The target is Phasin protein from Sphingomonadales.

Target sequence: MLNERKRAAAPIAKSINEVEASLNATMKHMGELMSNIANARMAPGTRMPLTAGMDASEKLLDAATGVTQTYRTVVEAHADLAQDQADIGLKAVSWGDNHECPPMGDAEEQPAPQLRAV

Starting minibinder: MTGREELEELIERARQEPNPARRSLVVGALQALLAAPDLSPEMAKRILERAADFVLMVPGGQEDFEEWLRRQ

All structures and outcomes here are computed predictions about the binding interface, not measurements.

The first round applies S24->D + Q31->E + R50->F to the starting binder, and predicted binding is greatly reduced. Originally, S24 and Q31 in binder helix 2 form hydrogen bonds to the target, and R50 in helix 3 makes a salt bridge with target D62. The variant cannot be placed reliably. Phenylalanine cannot form that bridge, though any of the edits could be responsible.

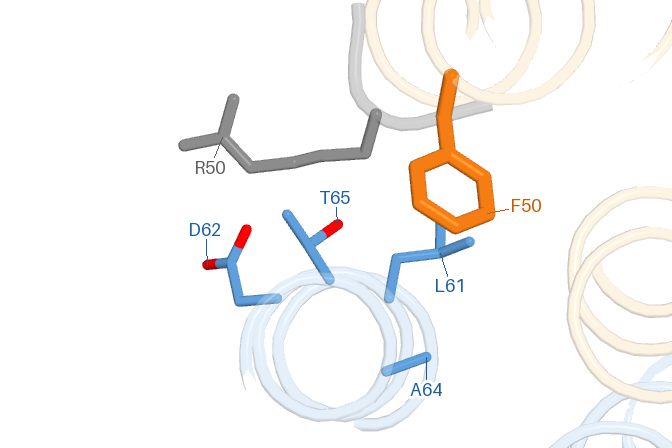
R50->F overlaid on the earlier pose, with the old side chain gray, the new one orange and target L61, D62, A64 and T65 blue. In every panel, a dashed line is a polar contact in that particular model; the text counts only contacts that most of the models share.

Next, A35->I + M43->S + R50->W comes out far behind in the prediction, with no dependable binding mode. Binder A35 had fitted against target A38 and M42, and binder M43 against target M54. Isoleucine may crowd the first site, serine offers less nonpolar surface, and tryptophan removes the charge at 50.

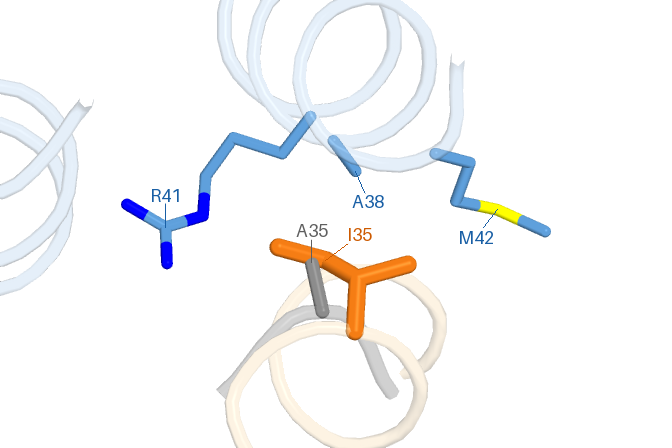
A35->I with target A38, R41 and M42.

With S24->A + A44->Q + D53->A, predicted binding is improved, and this becomes the incumbent. Binder position 24 gives up its hydrogen bonding, stays against target K28 and adds target G31. A methyl group plausibly suits the surface beside a glycine. Binder 44 has no lasting contact and 53 only grazes the target, but no edit is isolated.

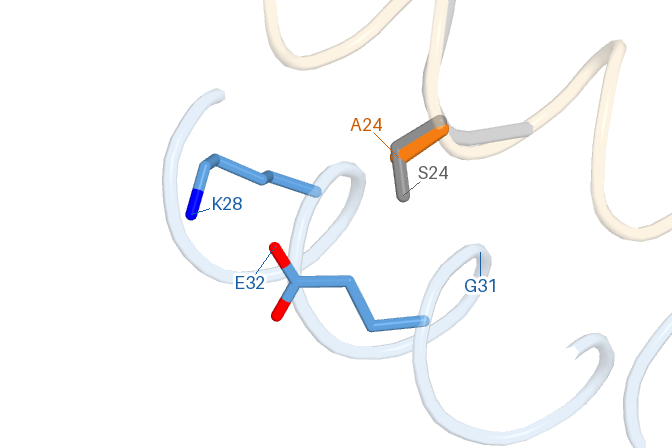
S24->A with target K28, G31 and E32, the old binder overlaid on the new pose.

A21->S + I47->M + A52->L reduces predicted binding. The serine, in helix 2, hydrogen-bonds to the backbone of target N24, the methionine reaches target M54, and the leucine finds no steady partner. However, the binder shifts, and its R50 loses a salt bridge that the incumbent makes with target E58. New contacts may not repay what is lost elsewhere.

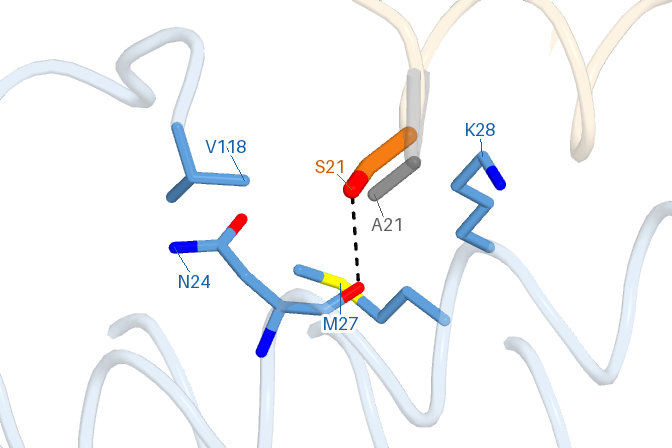
A21->S with target N24, M27 and K28.

Q31->E alone leaves predicted binding essentially unchanged, so the incumbent stays. Glutamine and glutamate are similar in length and both hydrogen-bond to target S35, which seems to accept either.

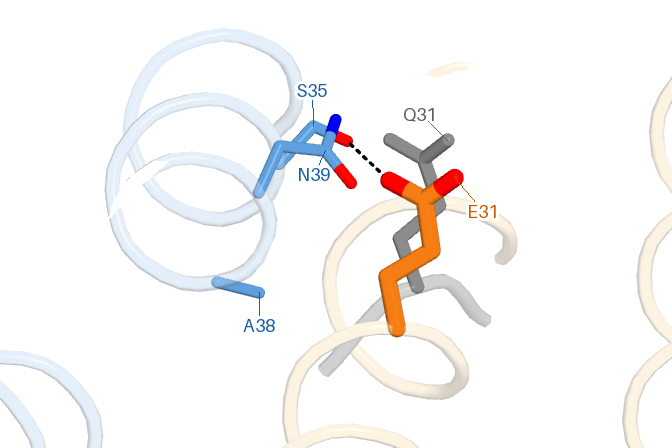
Q31->E with target S35, A38 and N39.

The round with L25->I + A35->Q + L39->Y falls far behind in the prediction and yields no trustworthy placement. In the incumbent, binder L25 meets target M27, binder A35 nestles against target A38, R41 and M42, and the binder's loop residue L39 rests on target T51 and M54. Changing side-chain shape or size may spoil any of these fits.

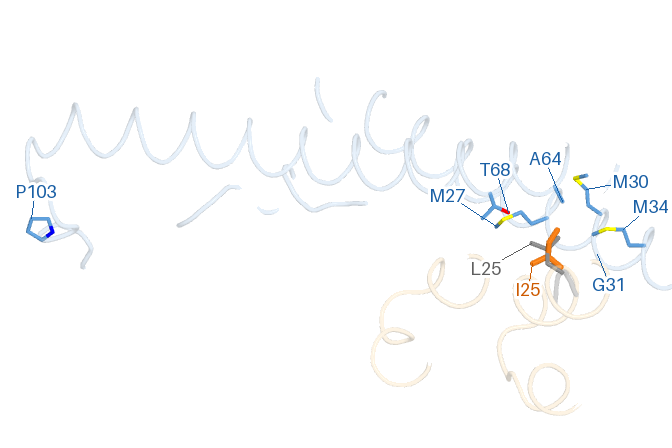
L25->I with target residues including M27, M30, G31 and M34.

Q31->E + A32->S + R50->K comes out ahead in the prediction, and all three edits are carried forward. Binder E31 now hydrogen-bonds to target N39 as well as S35, while binder S32 brushes a wider patch than alanine did. Lysine at 50 keeps the salt bridge to target D62, though not to E58. Since Q31->E was neutral alone, the gain probably involves the other edits or the combination.

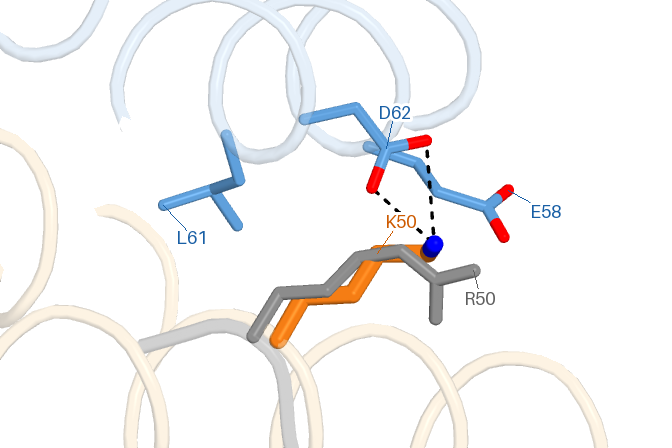
R50->K with target E58, L61 and D62.

Predicted binding is sharply reduced by G28->M + A35->I + M43->H, and the binder's position becomes uncertain. Its G28 had lain lightly against target G31, M34 and S35, and its M43 had only skimmed target D55 and E58. Extra bulk at 28 or 35 may hold helix 2 away from the target.

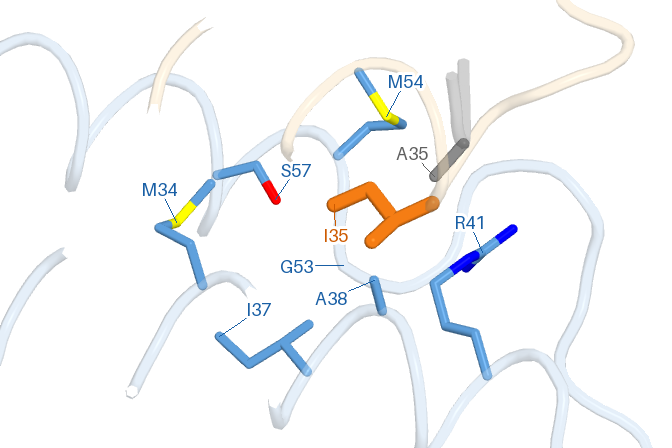
A35->I with target residues including M34, A38, R41 and M54.

A21->S + S32->A + A52->R lands far behind in the prediction. Binder S21 again bonds to the backbone of target N24, position 32 brushes less of the target, and R52 has no stable partner. Elsewhere, binder E31, L39 and I47 lose target N39, T51 and M54 respectively. These scattered losses may matter, but cannot be traced to one edit.

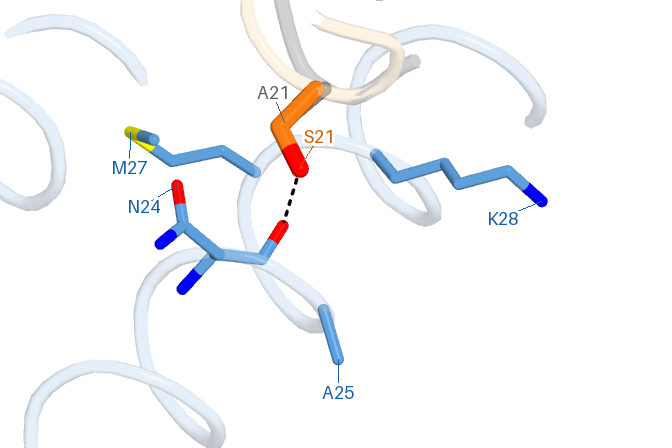
A21->S with target N24, A25, M27 and K28.

The single edit R46->E greatly reduces predicted binding. This helix 3 arginine had formed a salt bridge with target E58. No reliable complex emerges, but the likely cause is that an attractive pair has become two neighbouring negative charges.

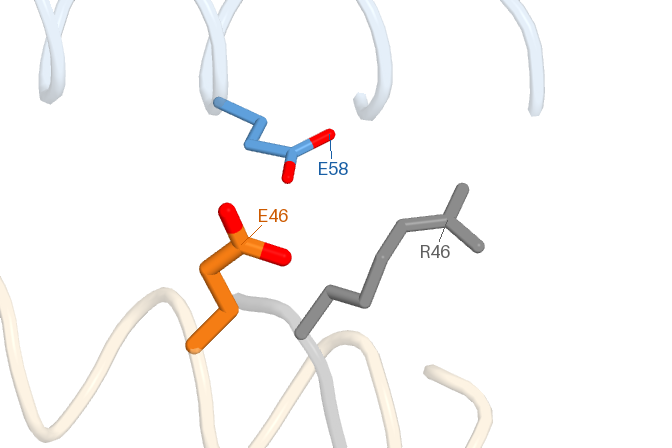
R46->E with target E58.

With L34->V + A35->L + L39->H, the design comes out far behind in the prediction. The shorter valine no longer holds target M42, the leucine loses position 35's backbone hydrogen bond to target R41, and the histidine keeps target M54 but not T51. The binder shifts, and its F54 leaves target T65. This again fits a need for a small residue at 35, without isolating it.

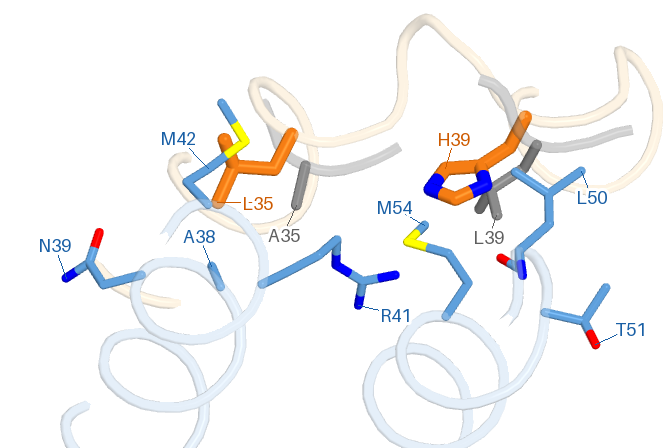
A35->L and L39->H with target residues including A38, R41, M42, T51 and M54.

After A21->P, predicted binding is reduced. Proline keeps target N24 and K28 and adds M27, but binder E31 loses its bond to target N39, binder L39 leaves target T51, and binder R46 no longer lies against target E58. The rigid ring may subtly alter how helix 2 sits.

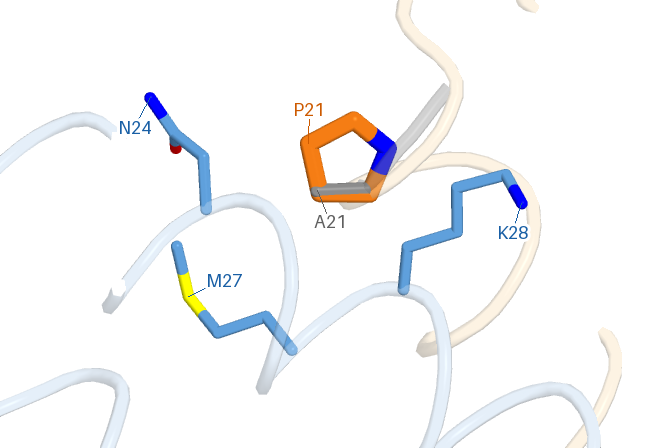
A21->P with target N24, M27 and K28.

K50->L puts the design far behind in the prediction. Lysine had laid its chain along target E58 and L61 and paired its charge with D62, whereas leucine only grazes target A64, T65 and T68. Binder R46 picks up D62, but hydrogen bonds to target N39 and R41 disappear. A nonpolar chain alone appears insufficient here.

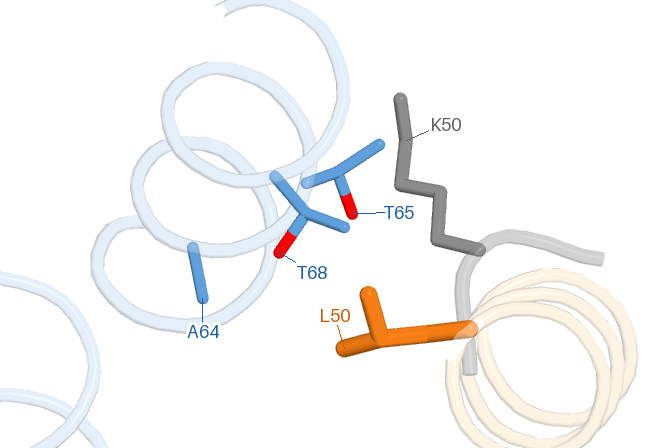
K50->L with target A64, T65 and T68, the old binder overlaid on the new pose.

For G28->D + L34->V + F54->G, predicted binding is greatly reduced, and no convincing arrangement is found. Glycine removes the ring that covered target A64 and T65 and may weaken binder helix 3. Aspartate brings charge into the close approach at 28, and valine shortens the reach toward target M42. Each could contribute.

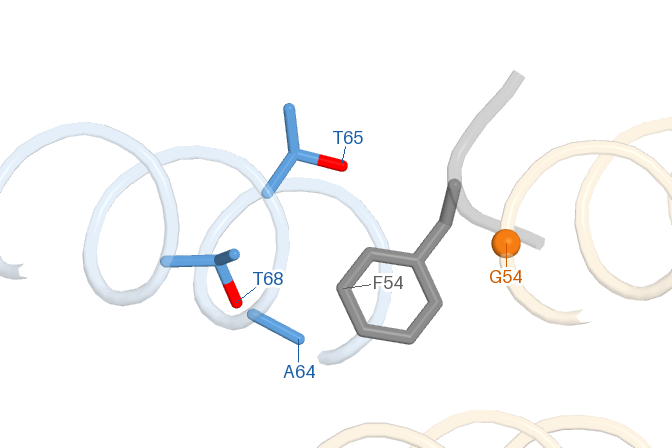
F54->G overlaid on the earlier pose, with target A64, T65 and T68.

K50->Y trails far behind in the prediction. Tyrosine lies against target L61 and T65, but offers D62 no positive charge. Binder R46 again takes up that bridge, while the pose shifts and the bonds to target N39 and R41 are lost. Every uncharged replacement at 50 has fared poorly, suggesting that its charge helps align the binder.

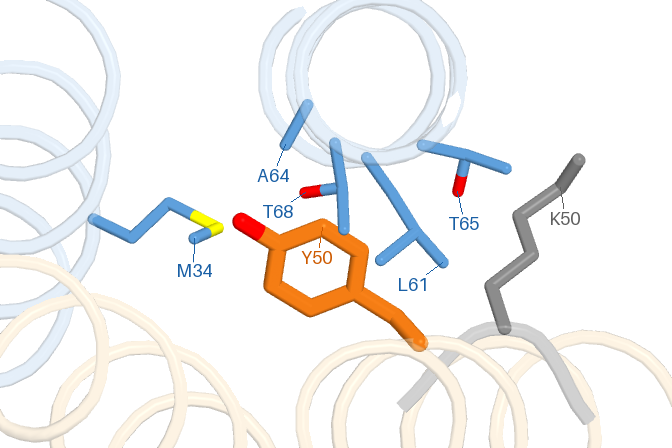
K50->Y with target residues including L61 and T65, the old binder overlaid on the new pose.

L56->P improves predicted binding and joins the incumbent. Neither residue at this helix 3 position makes sustained contact with the target. Binder K50 gains a salt bridge with target E58, while binder A21 loses target N24. Proline usually disrupts helices and may act indirectly by reshaping this one, but local contacts do not explain the gain.

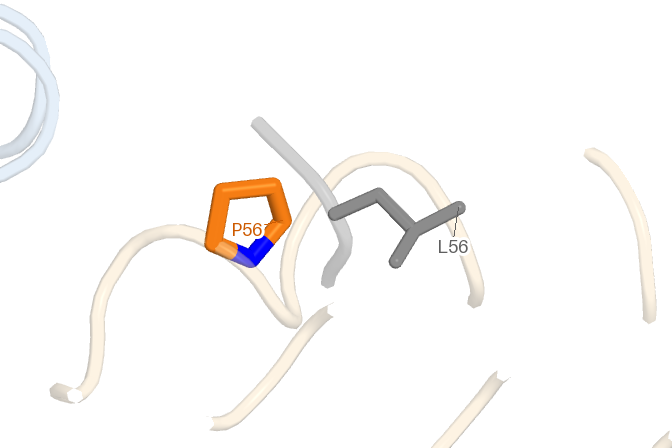
L56->P, the old binder overlaid on the new pose, with no target residue near enough to draw.

L25->W + L39->I + A51->M strongly reduces predicted binding, leaving the placement unresolved. Binder L25 and L39 had met target M27 and M54, and binder A51 had just reached target L61. Tryptophan and methionine may overfill these spaces, and isoleucine may fit the loop less well.

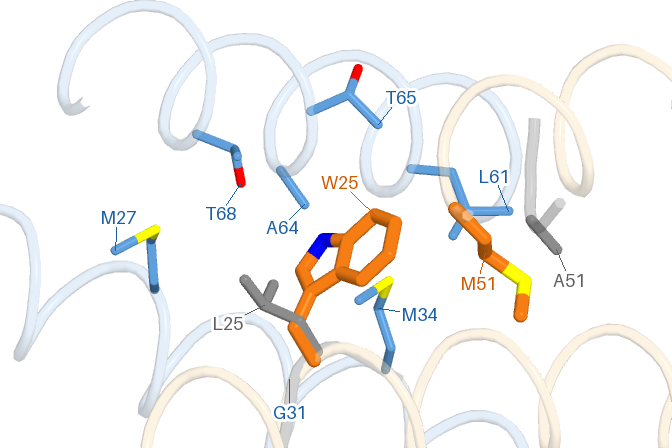
L25->W and A51->M with target residues including M27, M34, L61 and A64.

The best design overall carries S24->A + Q31->E + A32->S + A44->Q + R50->K + D53->A + L56->P. It comes out far ahead of the start in the prediction, with a confidently modelled interface.

Final sequence: MTGREELEELIERARQEPNPARRALVVGALESLLAAPDLSPEMQKRILEKAAAFVPMVPGGQEDFEEWLRRQ

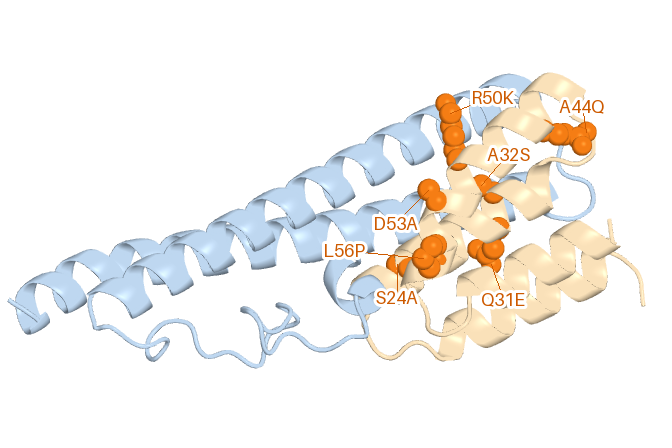
The final complex, with the target pale blue, the binder pale orange and the changed side chains as orange spheres.

The predictions most clearly favor long, positively charged side chains at binder 46 and 50, facing target E58 and D62. Along helix 2, they favor small residues at 21, 24, 28 and 35, although most of that evidence comes from combined edits, and glutamate or glutamine at 31 to hydrogen-bond with target S35. Nonpolar contacts complete the modelled interface: binder L25, L34 and L39 meet target M27, M42 and M54 respectively, binder I47 and F54 cover target L61, and binder P20 and M57 rest on target K28 and T68. The changes to avoid, by these predictions, are charge reversal at 46, charge removal at 50, proline at 21, and combinations that enlarge the small residues of helix 2 or reshape the contacting leucines.